A lysine on a helix of Activity-regulated cytoskeleton associated protein 1, with an aspartate next to it and a glutamate one turn along, marked the site studied here. The binder was an antibody Fv. Every structure and every effect on binding came from a computer prediction, and none was measured.

Target sequence: SGSGKPAYQIYMEFFQNKQDDHDPIDTFVIQKRALLAQLPSGRHDEETELDLLFGLLNIKYRKHISRHSVHTFKDLLEQGRIIEHNNQED

Starting design: VH: QVQLQQSAAELARPGASVKMSCKASGYTFTSAYMHWIKQRPGQGLEWIGYINPKTGIIEYNQKFRDKTTLTADKSSSTAYMQLSSLTSEDSAVYYCAREPSERSQLDYWGQGTLVTVSA VL: QAVVTQESALTTSPGETVTLTCRSSTGAVGALYTANWVQEKPDHLFTGLIGGTINRIPGVPARFSGSLIGDKAALTITGAQTEDEAIYFCALTYQLTTVFGGGTKLTVL

The predicted pose of the binder on its target:
Amino acid sequence: SGSGKPAYQIYMEFFQNKQDDHDPIDTFVIQKRALLAQLPSGRHDEETELDLLFGLLNIKYRKHISRHSVHTFKDLLEQGRIIEHNNQED
Amino acid sequence: QVQLQQSAAELARPGASVKMSCKASGYTFTSAYMHWIKQRPGQGLEWIGYINPKTGIIEYNQKFRDKTTLTADKSSSTAYMQLSSLTSEDSAVYYCAREPSERSQLDYWGQGTLVTVSA
Amino acid sequence: QAVVTQESALTTSPGETVTLTCRSSTGAVGALYTANWVQEKPDHLFTGLIGGTINRIPGVPARFSGSLIGDKAALTITGAQTEDEAIYFCALTYQLTTVFGGGTKLTVL
């Protein structure tokens, strides 16, 4: 549910932290989308939300995932999980 | 125009396996996820899972993980679902449904494949 | 595991506005879940209406709209028509997994 915070405060919190080196893609996406969900309904479409989030991804994802190859959070999660799997291989 | 054409009804015995198909036309097969959904007579819908034909990645509903196998053939633009170790609980109509990778929309659905499991 | 709850049945009349709702037992729609709305007409005819909680699928009549009401997804039919008599399913997606609600039977008298 909404927090009652003004929109500018939600954006400040959203951009405050980039994805940490050990922060899984699933956790990061949930946290950031929960912040965006406090904005008025319909403020941003999914492409816009991805634009807002993409630069905050840890470099280990951004160096392998092109922004224009991702149109939904499902695309992002699929690609992010592949990268995590590949990084765990011996 | 987008079409999802599903294979014909199946009559099977308990313990057998069936494999059904969903042939896509009217769009680029690898540009969309293919979902599978179960509907028992007079019941609601159960999501089985999806396959991403572009990557081969599959996500299952845990309930169906040991029951179902999802595959896709890019060359024929066809998605497949196999049900194993059939029981009467598997008697249902099974649908494929498209979700474009650019949009979170389950926009086009196949006509359904009826599976009847009887002793 | 989430349970997705919808009204089992609703009755409306031609020209009236009716709102169907959809909720998850484990989280608010919009923060954790996004919604798709799907219409089932007789003989297993399924058609997508709304995806991404608010986005009307191309070709769907303008009288159908998706929104959030509190923690629930909502499908509103503004000016219901007799052909809108159908079963309406909500599908809520959390990350890569989807759960359907039990469906709402809409009767238009």

Heavy- and light-chain residues carry the prefixes H: and L:, target residues carry none, and numbering runs sequentially along each chain.

At the start, that lysine, K74, formed a salt bridge with H:E99 and lay against H:Y33, H:Y50 and L:L96. Nearby, H:Y33 hydrogen-bonded to D75, H:Y50 and H:N52 did so to E78, and H:E59 paired with R81.

With H:S101D + H:S104A + L:Q95S + L:L96F, predicted binding came out far weaker than for the starting design. H:S101 had grazed D75, H:S104 had hydrogen-bonded to E46, L:Q95 had bonded to D26, and L:L96 had nestled among K74, L77, E78 and R81. The variant had no reliable placement. Lost hydrogen bonds, an acid near D75 or a crowded ring were all possible causes.

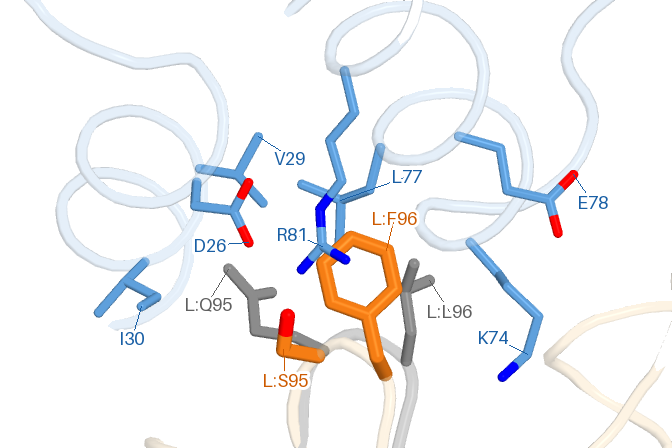
L:Q95S + L:L96F laid onto the earlier pose near D26, I30, K74, L77 and R81, with old side chains gray, new ones orange and target residues blue. Throughout, dashed lines are the polar contacts of just the one model drawn; the text counts only contacts that most of the models share.

Predicted affinity for L:A31F was essentially unaltered. The CDR-L1 alanine had only brushed R33, A34 and A37, whereas phenylalanine rested on A34 and A37. H:Y33 lost a hydrogen bond to D75, perhaps offsetting the added nonpolar contact. The substitution was not kept.

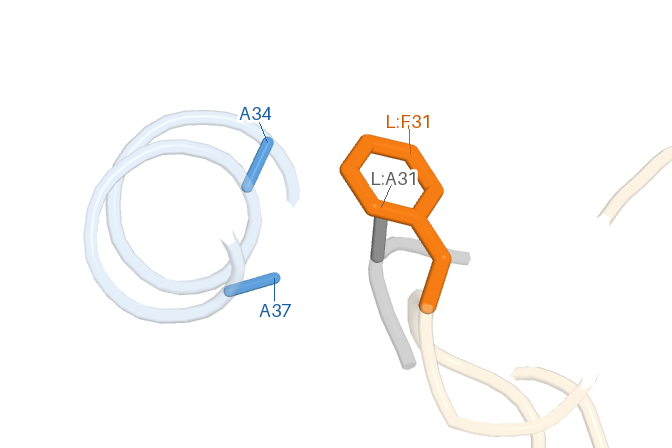
L:A31F beside A34 and A37.

For H:S101N, the prediction was no appreciable effect on binding. Serine and asparagine both merely skimmed T72 and D75, so this CDR-H3 position seemed to contribute little with either. The starting design remained the reference.

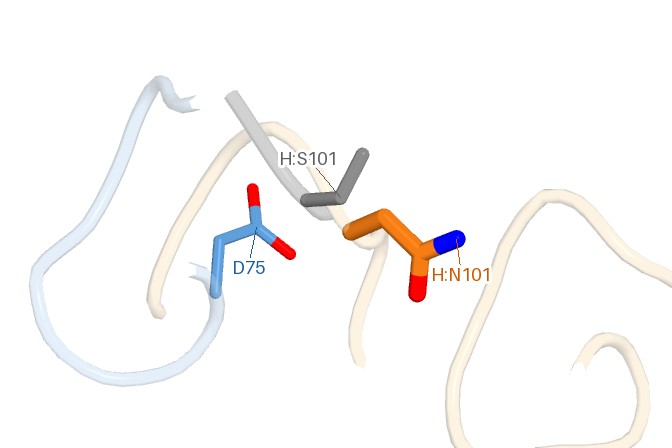
H:S101N near D75.

With H:Q105P + L:Y94L, modelled binding came out stronger, and this variant became the best design so far. Position H:105 made no lasting contact before or after, and leucine gave up the tyrosine's packing on I30. Elsewhere, H:E102 gained a salt bridge to R33 while approaching the like-charged E46, and H:S104 lost its bond to E46. Proline restricts the backbone and may have reshaped CDR-H3, but this variant alone could not apportion credit.

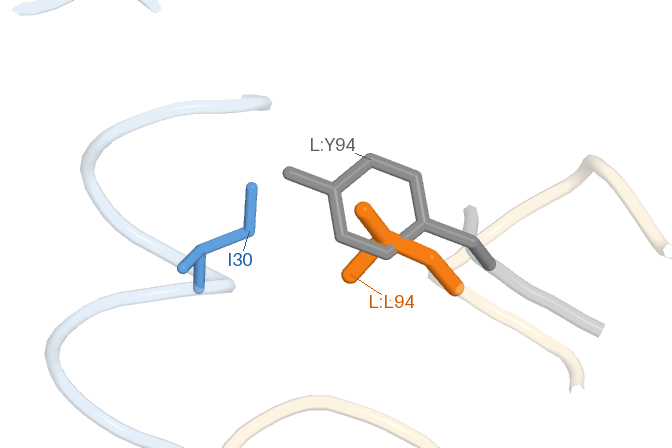
L:Y94L near I30.

Predicted affinity for H:I57L + L:G30E + L:A31Q + L:L96M was compromised. H:L57 still lay on E78 and I82, L:E30 made no stable contact, and L:Q31 leaned on A37. Methionine at L:96 retained L77 and R81 but let go of K74. The bonds from H:Y50 to E78 and from L:Q95 to the D26 backbone also disappeared, suggesting a loosened centre. All these substitutions were dropped.

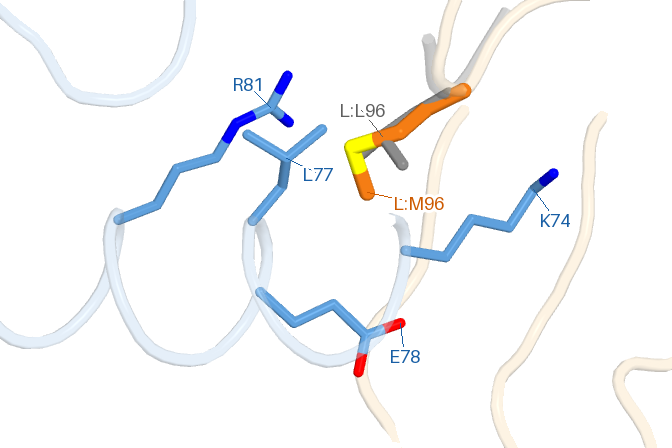
L:L96M among K74, L77, E78 and R81.

The reversion L:L94Y was predicted to reduce binding. Tyrosine recovered its packing on I30, and H:N52 gained a hydrogen bond to D75, so the contacts did not explain the decline. The comparison did show that leucine was preferred alongside H:P105, and it stayed.

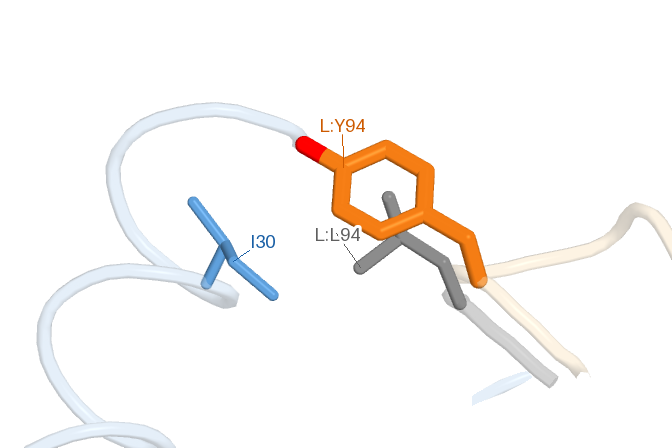
L:L94Y beside I30.

With H:E59M, computed binding came out about equal to that of the best design so far. The CDR-H2 glutamate had formed a salt bridge with R81, which methionine hardly reached. Exposed ion pairs compete with water and often yield little, which may have applied here. Glutamate was retained.

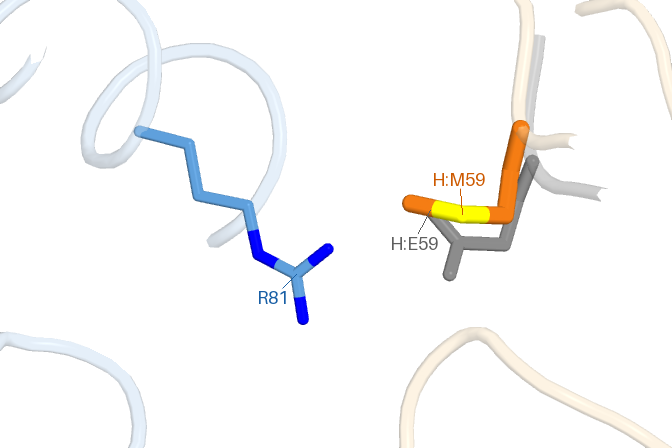
H:E59M near R81.

Predicted affinity for H:Y50F + H:E102L was severely compromised, and the variant was discarded. Phenylalanine lacked the hydroxyl that H:Y50 had offered E78, and leucine could not reproduce the salt bridge from H:E102 to R33. Either loss might have mattered, but no dependable complex emerged to distinguish them.

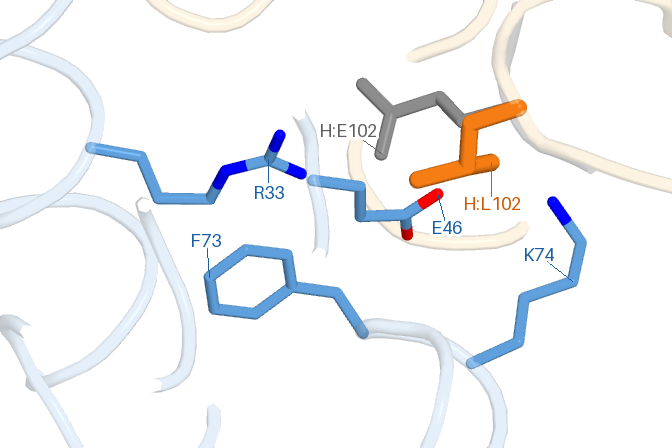
H:E102L laid onto the earlier pose, with R33, E46, F73 and K74.

H:Y33H + H:Y50H + H:E59W + L:L96E was predicted to reduce binding sharply and was also set aside. Both tyrosines and the leucine had enclosed K74, while H:E59 had paired with R81. The new arrangement could not be modelled with confidence. Shorter rings and a charge in place of leucine plausibly dismantled that enclosure, though no single substitution could be blamed.

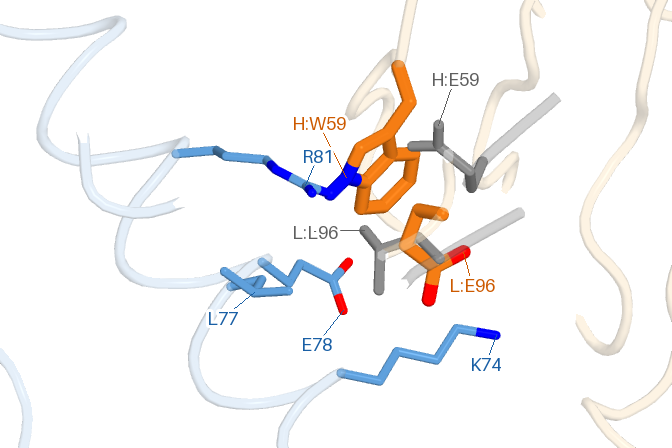
L:L96E + H:E59W near K74, L77, E78 and R81.

With H:P100L + H:S101N + H:E102Y + L:A31F, predicted binding came out stronger, and all were carried forward. H:L100 stayed clear of the target, H:N101 grazed E46, and L:F31 lay on A34. Tyrosine at H:102 traded the R33 salt bridge for packing against R33, E46 and F73 and a hydrogen bond to E49, while H:R103 gained a salt bridge to E49. Replacing an acid beside E46 with a neutral ring plausibly suited this acidic patch. H:S101N and L:A31F had each been neutral earlier, but in another background, so the credit remained shared.

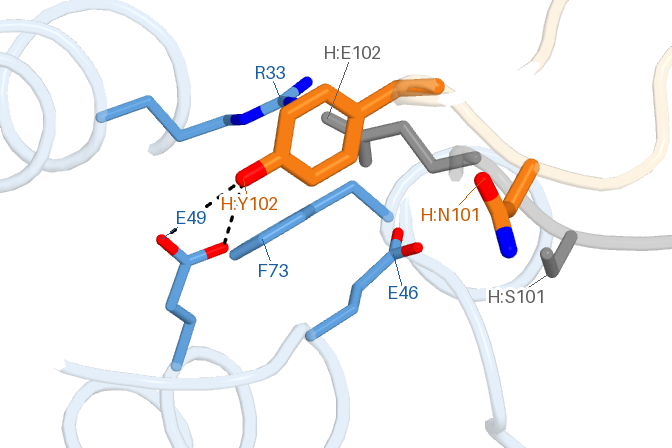
H:E102Y + H:S101N with R33, E46, E49 and F73.

Predicted affinity for L:G30D was improved, making this the best design so far. Neither glycine nor aspartate held a contact with the target. However, neighbouring L:F31 gained packing on G2 and A37, and H:R103 settled against D45. The benefit was presumably indirect, perhaps through a shift in CDR-L1.

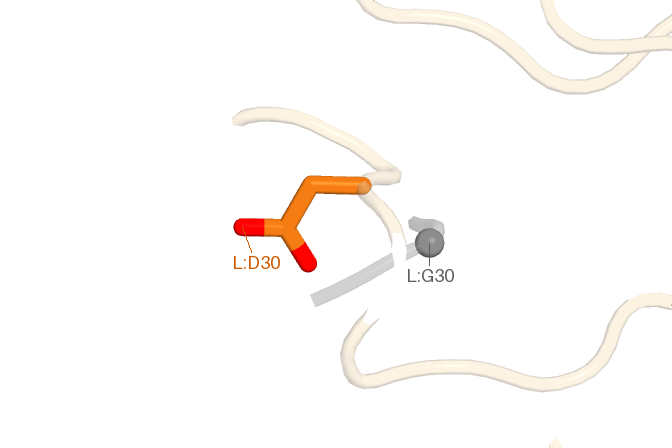
L:G30D, with no target residue close enough to draw.

H:K54M + H:R103N was predicted to reduce binding greatly and was not adopted. H:K54 had formed a salt bridge with D75. H:R103 had paired with E49, lain against D45 and bonded to the backbone of H44. Neither replacement engaged the target, and H:Y102 lost its hold on E49 and F73. Removing positive charges that faced acids was a likely cause, though their separate shares were unknown.

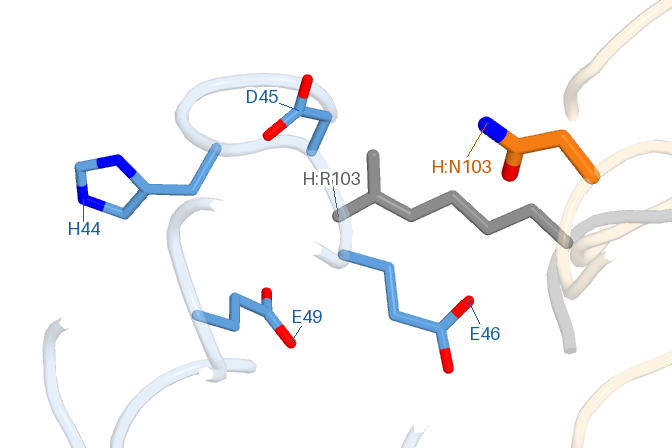
H:R103N near H44, D45, E46 and E49.

With L:F31S + L:T34S, modelled binding came out weaker than for the best design so far. The phenylalanine had spread over G2, S3, A34, A37 and Q38, whereas serine only skimmed the alanines. L:T34 had had just a glancing contact with R33, which also vanished. Loss of the ring seemed the likelier explanation, and both original residues stayed.

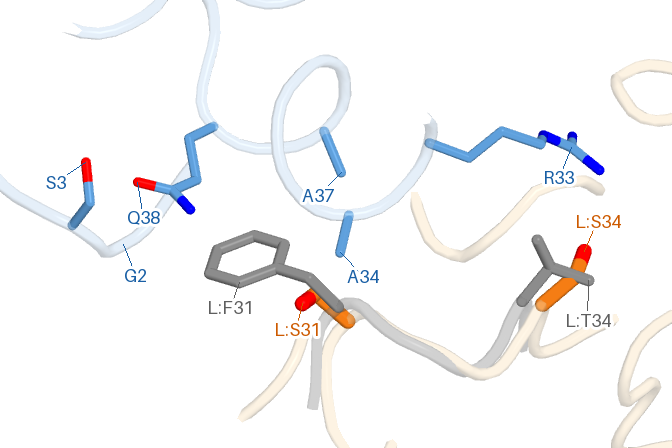
L:F31S + L:T34S with G2, S3, R33, A34, A37 and Q38.

Predicted affinity for H:Y50S was compromised. Serine hydrogen-bonded to K74 but no longer packed against it or reached E78, and L:Q95 lost its bond to the D26 backbone. Tyrosine was kept, its advantage apparently lying in a ring for the lysine's hydrocarbon stem combined with a far-reaching hydroxyl.

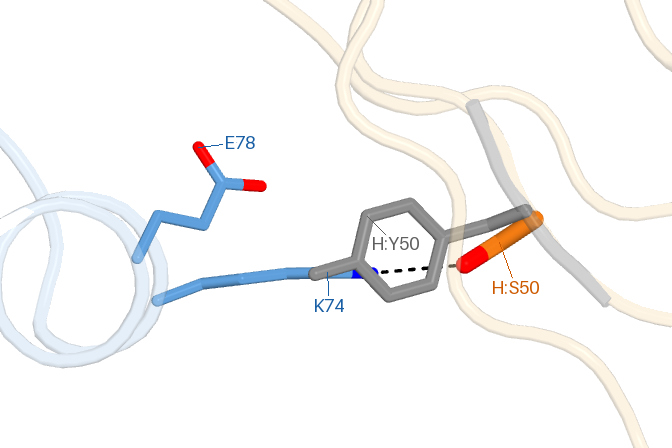
H:Y50S beside K74 and E78.

For H:S31N, the prediction was little change in binding. Neither side chain at this CDR-H1 position made a lasting contact with the target, and serine remained.

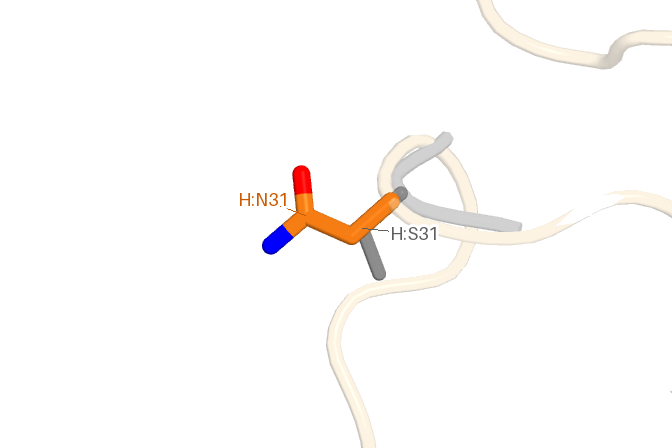
H:S31N, with no target residue close enough to draw.

The best design overall carried H:P100L + H:S101N + H:E102Y + H:Q105P + L:G30D + L:A31F + L:Y94L. Its interface was modelled confidently, and its predicted binding was far stronger than the starting design's.

Final design: VH: QVQLQQSAAELARPGASVKMSCKASGYTFTSAYMHWIKQRPGQGLEWIGYINPKTGIIEYNQKFRDKTTLTADKSSSTAYMQLSSLTSEDSAVYYCARELNYRSPLDYWGQGTLVTVSA VL: QAVVTQESALTTSPGETVTLTCRSSTGAVDFLYTANWVQEKPDHLFTGLIGGTINRIPGVPARFSGSLIGDKAALTITGAQTEDEAIYFCALTLQLTTVFGGGTKLTVL

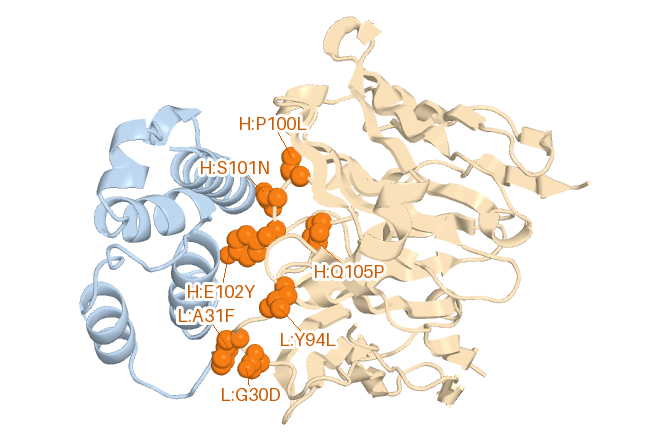
The whole final complex, with the target pale blue, the binder pale orange and side chains that differ from the start as orange spheres.

The predictions favored enclosing K74 with tyrosines at H:33 and H:50, leucine at L:96 and an acid at H:99, with the tyrosine hydroxyls reaching D75 and E78. They favored positive side chains at H:54 and H:103, facing D75 and E49, and tyrosine at H:102 against E46 and F73. On the light chain, the favored design placed an aromatic ring at L:31 over A34 and A37, aspartate at L:30, leucine at L:94 beside I30, and glutamine at L:95 reaching the D26 backbone.

H:31, H:59 and H:101 tolerated the single substitutions tried. The changes to avoid, by these predictions, were shrinking H:Y50, restoring tyrosine at L:94 and removing the positive charges at H:54 and H:103 together. Replacing L:L96 or shrinking L:F31 also accompanied weaker predicted binding, although only in combination with other substitutions.